Q: The target is an Hpt domain-containing protein from Georgenia, possibly a single domain of it: MLSELLQERTTVARIVHEVETSAGRAQVSEVLLDPAPLRALVDDLGLEVAQVFVQRFVHQLPFRVDQLRLAVRAGDAEREYDAAHSLASASSMVGARALSWIALDWATAAVTGRRTPGLAGLVRLRRVASETLAILGGDPS

The starting binder is a nanobody, with each chain numbered sequentially: QVQLQESGGGLVQAGGSLRLSCAVSGISLSYLWMYWYRQAPGKQRELVAIILDDGLTAYADSAKGRFTISRDNTKNTVYLQMDNLKPEDTAVYYCNANLAGVHYWGQGTQVTVSS

Here is the predicted structure of the unmutated complex.
């Protein structure tokens, strides 16, 4: 099935294929991206729809990170929760595991009244976001 | 805290229509990816439709062209319009929300399509 579609060589097709081989490339790749959510999207909705979801996530990710930054700068805990939670939900849908984890922890801190990572935490978040984009936005080129 | 309640199921003849509703409380729909699943007796639960927090929709092959998922943020409610119903659509239909990887389920609503 997916091997026949390798001519398309999309990020989604590549990720699903690697799950089936179990060879899992670098440990960094497994920490950054969990193939299971994308595999489920492909099984449920088809490869083309899964590709649209990934493309939409990649396109929107910088804006989602910026919304969190703006909420932190404004000192608005409710906006901070909303932005972090939105980022966590979108990340989990496409299997962006590291991003989802960081954002969920952020949202949890914001809603429980604990100290969030704040502006300093955005350094780590942006780095992980950039690494995730490189994987999800990488064409077969 | 987050709760989902489905309604609108019932008995309908083949070729008929139903509209399911899923009322969400405890959080705004604007932050949720919402799903409809269904499970027929003796079968695995299957995805029917998704609507993303920005309104993008997608459908399983069995639903394409016949079902429409939508939402109304002012009523915090998600809908599934089901047209041209077939006996094969008989199932319990579940609303589901993905909140940062945690899924919340409604109780389900029975849809029965008679031939």
């Amino acid at each position: 099935m997916l091997s026949e579609l390798l001519q398309e060589r999309t990020t989604v097709a590549r990720i699903v294929h690697e799950v089936e081989t179990s060879a899992g490339r670098a440990q960094v790749s497994e920490v950054l991206l969990d193939p299971a959510p994308l595999r489920a999207l492909v099984d449920d909705l088809g490869l083309e729809v899964a590709q649209v979801f990934v493309q939409r996530f990649v396109h929107q990710l910088p804006f989602r990170v910026d919304q969190l930054r703006l909420a932190v700068r404004a000192g608005d805990a409710e906006r901070e929760y909303d932005a972090a939670h939105s980022l966590a939900s979108a990340s989990s849908m496409v299997g962006a595991r590291a991003l989802s984890w960081i954002a969920l922890d952020w949202a949890t801190a914001a809603v429980t009244g604990r100290r969030t990572p704040g502006l300093a935490g955005l350094v780590r978040l942006r780095r992980v976001a950039s690494e995730t984009l490189a994987i999800l936005g990488g064409d077969p080129s | 805290q987050v709760q989902l309640q489905e309604s609108g199921g019932g008995l309908v003849q083949a070729g008929g229509s139903l509209r399911l509703s899923c009322a969400v409380s405890g959080i705004s729909l604007s932050y949720l990816w919402m799903y409809w699943y269904r499970q027929a007796p003796g079968k695995q639960r299957e995805l029917v439709a998704i609507i993303l927090d920005d309104g993008l929709t997608a459908y399983a092959d069995s639903a394409k062209g016949r079902f429409t998922i939508s939402r109304d943020n002012t009523k915090n409610t998600v809908y599934l319009q089901m047209d041209n119903l077939k006996p094969e659509d008989t199932a319990v239909y579940y609303c589901n929300a993905n909140l940062a990887g945690v899924h919340y389920w409604g109780q389900g609503t029975q849809v029965t399509v008679s031939s």

A: Every structure and every effect on binding here is computed rather than measured.

Q: What happens when the binder takes D53W and L56I together in CDR2?

A: Computed binding goes down sharply. Originally, D53 forms a salt bridge with target R64, and L56 rests against target F53 and R56. The variant has no reliable pose, so neither mutation can be singled out. The starting sequence remains the working design.

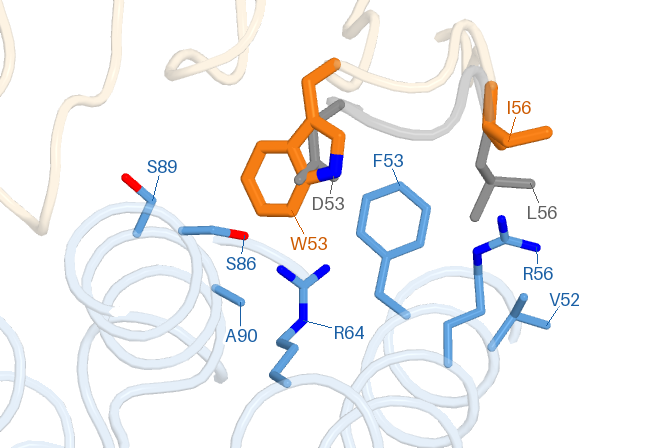
D53W and L56I near target F53, R56 and R64, with old side chains gray, new ones orange and target residues blue. Dashes in these pictures mark polar contacts in a single prediction; the discussion ignores those that don't recur across predictions.

Q: And N98D, in CDR3?

A: This also brings a large drop in computed binding and is set aside. N98 only grazes target S89 and S92, and the charged replacement leaves the complex without a dependable pose. Such faint contacts do not explain the loss.

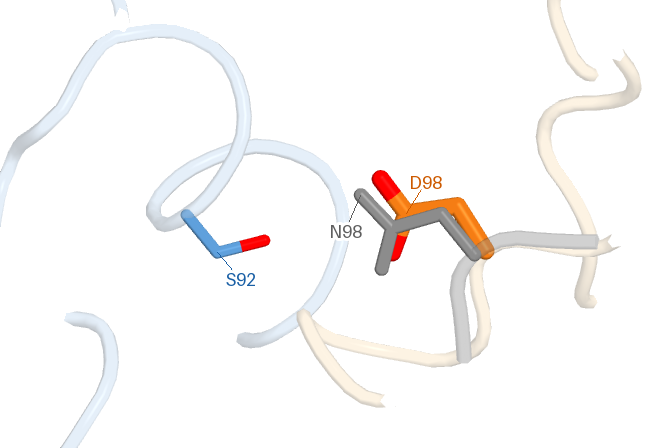
N98D beside target S92, with the variant laid onto the earlier design's pose.

Q: What does W33Y do in CDR1?

A: Computed binding goes up, and Y33 enters the working design. Tryptophan lies against target A90 and M93; tyrosine keeps both and adds S89. The smaller ring may settle more easily against this helical surface.

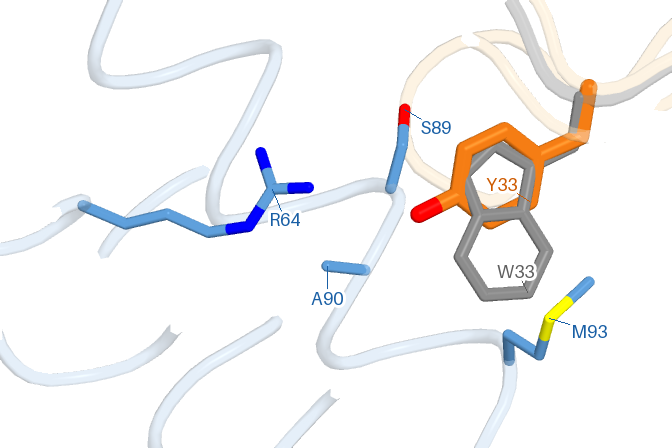
W33Y with target S89, A90 and M93.

Q: How does L52I fare in CDR2?

A: It lowers computed binding, so leucine stays. L52 touches target F53, R56 and M93, whereas isoleucine misses R56. Branching closer to the backbone probably shortens its reach, and new contacts elsewhere, including hydrogen bonds to target S86 and S92, do not compensate.

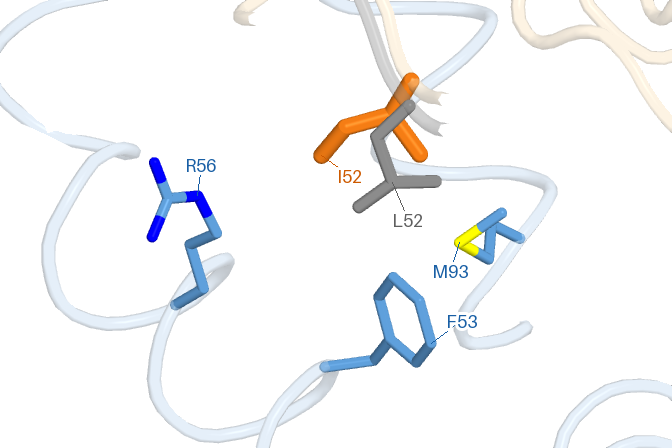
L52I with target F53, R56 and M93.

Q: What about D53Y?

A: Computed binding falls steeply, and D53 is retained. Tyrosine lies against target R64 and hydrogen-bonds to it and to S86, but the salt bridge is gone. A small, negative side chain seems better suited to this arginine-rich area than a neutral ring.

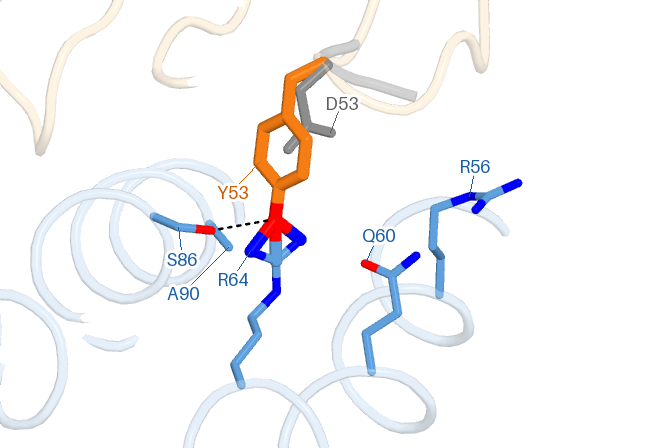
D53Y with target R56, R64 and S86.

Q: What comes of A58F, further along CDR2?

A: Down goes computed binding, and the alanine stays. A58 nestles against target L45, V49 and F53; phenylalanine trades L45 for V52. Binder L52 also loses target M93, and binder L56 loses target F53, suggesting that the ring displaces its neighbours.

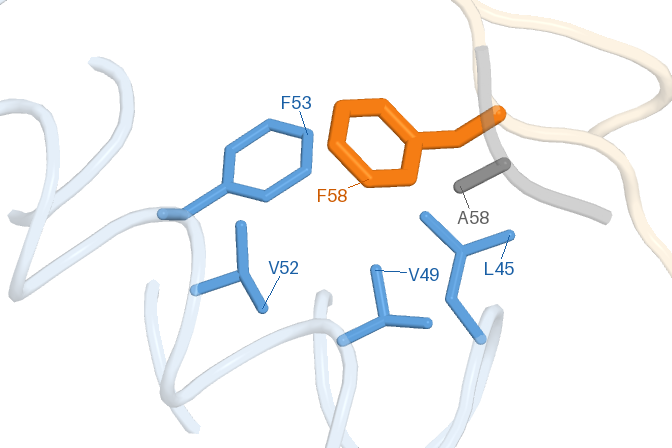
A58F with target L45, V49, V52 and F53.

Q: Does Y31F in CDR1 change anything?

A: Computed binding holds about level, and the working design keeps Y31. Phenylalanine still sits against target D82 but lacks the hydroxyl that hydrogen-bonds to it. That bond apparently contributes little at this stage.

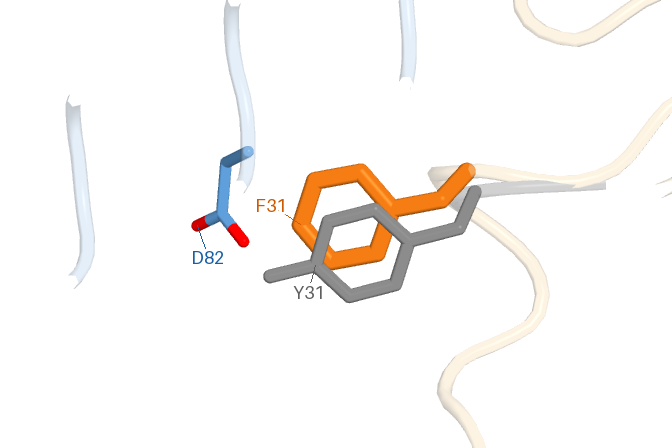
Y31F beside target D82.

Q: What is the effect of L99N in CDR3?

A: Computed binding goes up substantially, and N99 is carried forward. Leucine simply leans on target H85, while asparagine hydrogen-bonds to it. Binder Y33 also gains a hydrogen bond to the backbone of target A90. A compact polar group appears to suit the histidine and may help seat CDR1.

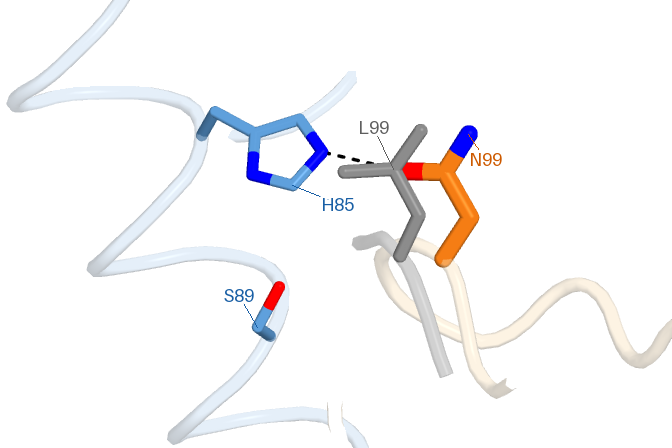
L99N with target H85 and S89.

Q: And D53V in CDR2 with N99Y in CDR3?

A: The pair sends computed binding far down and is dropped. D53, now bridging to target R56, becomes a valine that merely brushes R64. Y99 retains a hydrogen bond to target H85 and lies against it, but binder Y33 loses its bond to target A90. Lost charge, added bulk or both could be responsible.

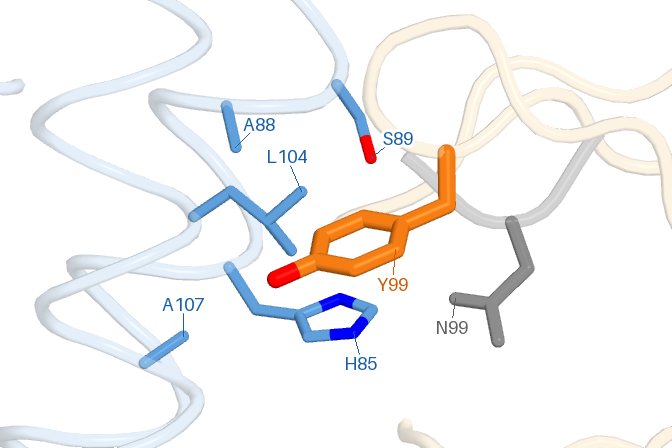
N99Y, from the variant that also carries D53V, with target H85, A88 and S89.

Q: What does N98D do in the current working design?

A: Computed binding is essentially unchanged this time, and N98 stays. Neither side chain makes a lasting contact with the target. With Y33 and N99 present, the same mutation is tolerated, so its effect seems to depend on the surrounding sequence.

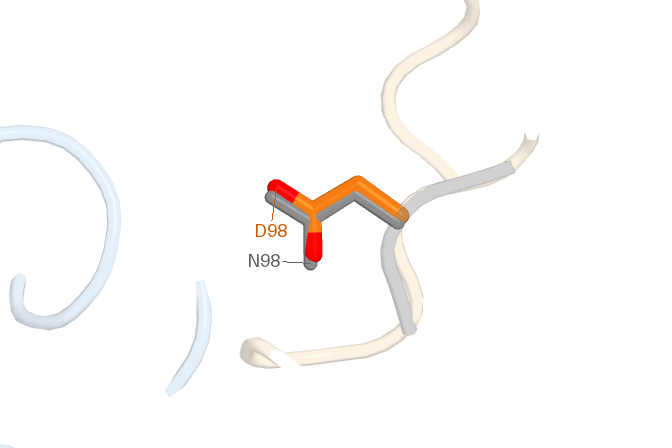
N98D, with no target residue close enough to be drawn.

Q: And L52I on this background?

A: Once more computed binding goes down, leaving L52 in place. Isoleucine again keeps target F53 and M93 while losing R56. The repetition suggests that shape matters here, since the two side chains have the same size and similar hydrophobicity.

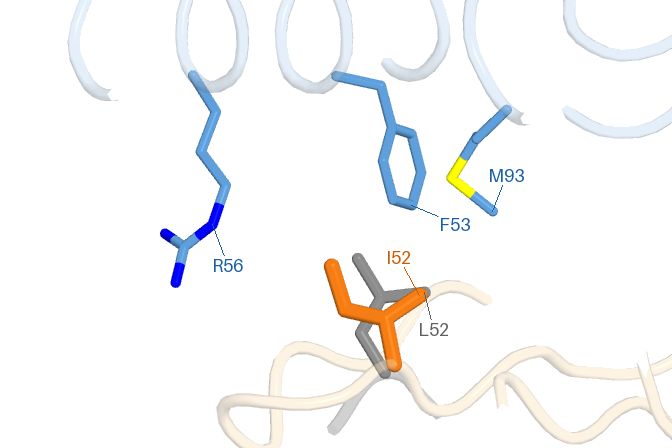
L52I among target F53, R56 and M93.

Q: What follows from Y31W and Y33R together in CDR1?

A: A large fall in computed binding follows, and both tyrosines remain. In the working design, Y31 covers target Y81, D82 and H85 and hydrogen-bonds to D82, while Y33 lies on S89 and M93 and bonds to the A90 backbone. No trustworthy pose emerges for the variant, so the roles of the bigger ring and the new charge are unresolved.

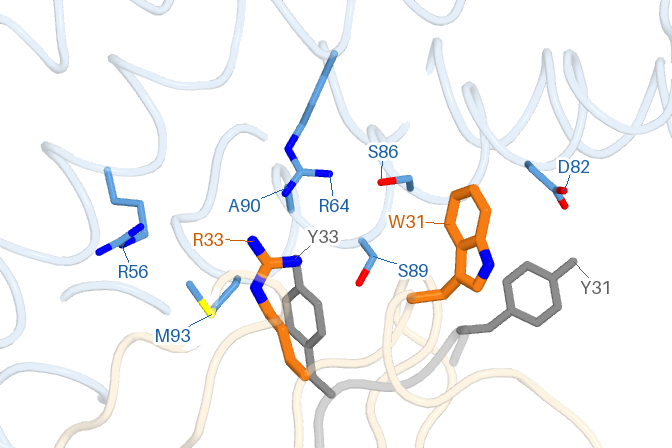
Y31W and Y33R with target D82, S89, A90 and M93.

Q: How about Y31N in CDR1 with N99V in CDR3?

A: Computed binding declines, and neither is kept. N31 only skims target D82 and H85, where tyrosine makes broad contact. V99 cannot hydrogen-bond to H85 through its side chain, and binder Y33 loses its bond to target A90. Either mutation could account for the decline, which comes despite D53 regaining its bridge to target R64.

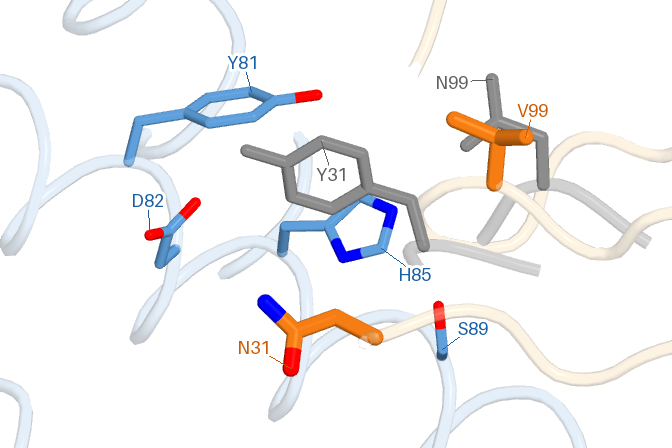
Y31N and N99V with target Y81, D82, H85 and S89.

Q: What happens with A100W in CDR3?

A: Computed binding goes down a long way, so A100 stays. Alanine fits against target H85 and A88, with a backbone hydrogen bond to S89. Tryptophan additionally reaches Y81, L104 and A107, but the S89 bond disappears, as does the bond from binder Y33 to target A90. The bulk probably prevents the loop from sitting close.

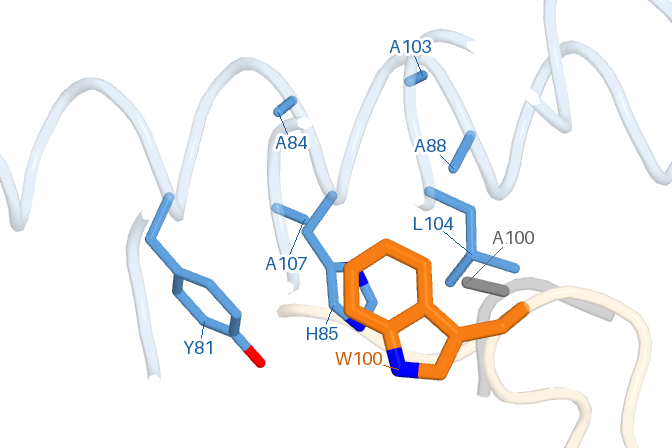
A100W with target Y81, H85, A88, L104 and A107.

Q: And L52H in CDR2?

A: There is a heavy loss of computed binding, and leucine is retained. Histidine touches target F53 but neither R56 nor M93. Binder Y33 loses its bond to target A90, D53 its bridge to target R56, and A58 its contact with target L45. A polar ring seems a poor match for this largely hydrophobic spot.

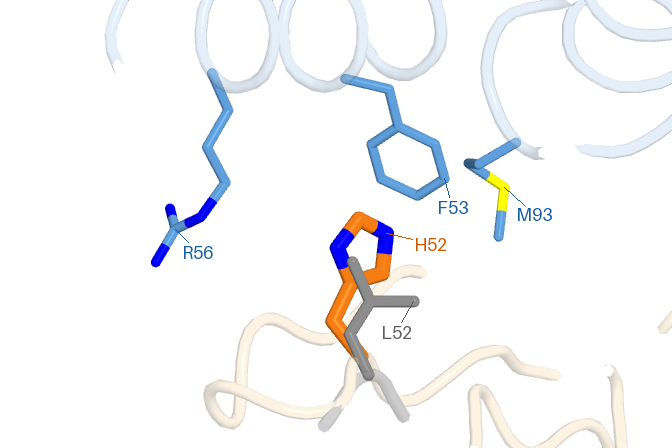
L52H with target F53, R56 and M93.

Q: What do Y31L and Y33W do together in CDR1?

A: They take computed binding down markedly and are discarded. L31 touches target D82 and makes a backbone hydrogen bond with H85, but gives up Y81 and the bond to D82. W33 covers target S89, A90 and M93 without tyrosine's bond to the A90 backbone. The result fits the earlier preference for Y33, though the two effects cannot be separated.

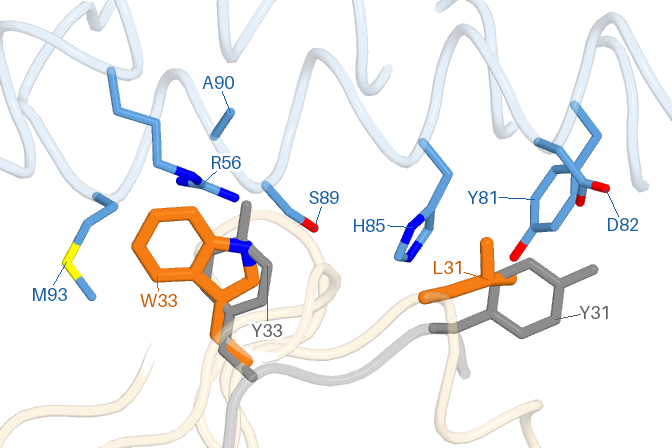
Y31L and Y33W with target Y81, D82, H85, A90 and M93.

Q: What about L56F in CDR2 with V102T in CDR3?

A: Computed binding rises, and both join the working design. L56 now touches only target F53, while phenylalanine spans V52, F53 and R56. Position 102 has no steady contact either way, making the ring the likelier cause, though it is not tested alone. The gain comes even as binder L52 and D53 lose their contacts with target R56, and A100 its backbone bond to target S89.

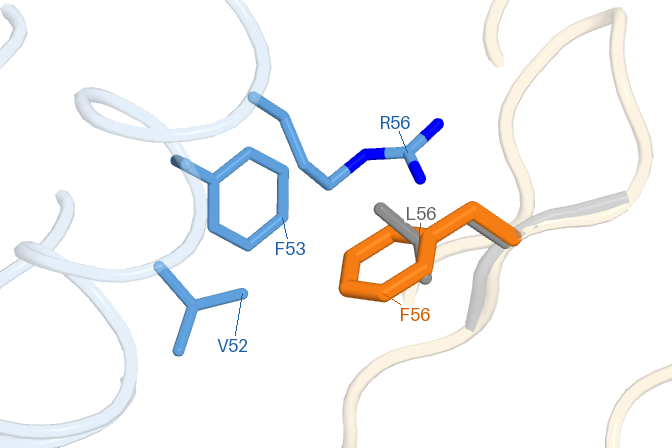
L56F, from the variant that also carries V102T, with target V52, F53 and R56.

Q: What does F56G do in CDR2?

A: With glycine, computed binding goes down greatly, so F56 stays. The packing across target V52, F53 and R56 shrinks to a faint touch on R56, and binder Y33 loses its bond to target A90. Binder I50 and L52 pick up contacts with this patch without making up the loss. The ring appears important, although glycine may also loosen the loop.

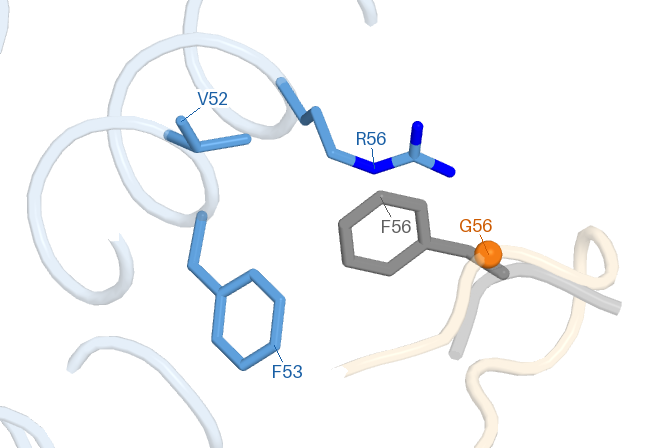
F56G with target V52, F53 and R56.

Q: Which design comes out best overall?

A: The one carrying W33Y, L99N, L56F and V102T, which has a confidently modelled interface and far better computed binding than the start: QVQLQESGGGLVQAGGSLRLSCAVSGISLSYLYMYWYRQAPGKQRELVAIILDDGFTAYADSAKGRFTISRDNTKNTVYLQMDNLKPEDTAVYYCNANNAGTHYWGQGTQVTVSS

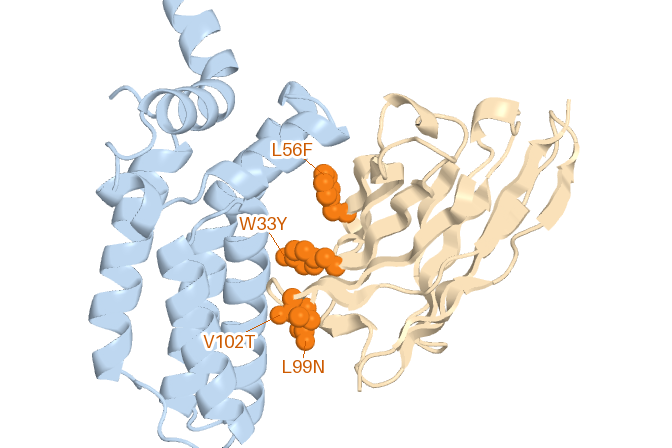
The whole final complex, with the target pale blue, the binder pale orange and side chains that differ from the start as orange spheres.

Q: What does this target want from a binder?

A: The predictions favor hydrophobic cover for the target helix bearing L45, V52, F53 and R56. On the binder, that means an aromatic ring at 56, leucine rather than isoleucine or histidine at 52, and a small alanine at 58. Framework L47 rests on target D44 and L45, and binder D54 forms a salt bridge with target R56, though neither position is varied. Aspartate is also favored at binder position 53, even without a steady bridge in the final model.

Along the target stretch from Y81 to M93, the predictions favor close fit and well-placed hydrogen bonds. Binder Y31 covers target Y81, D82 and H85, with phenylalanine tolerated on an earlier background. Binder Y33 bonds to the target's A90 backbone, N99 bonds to target H85, and the small A100 lets CDR3 lie close.

The changes to avoid are large rings at binder positions 53, 58 and 100, a polar ring at 52, and removal of the side chain at 56. Reaching more target residues can still lower predicted binding when existing contacts are disturbed.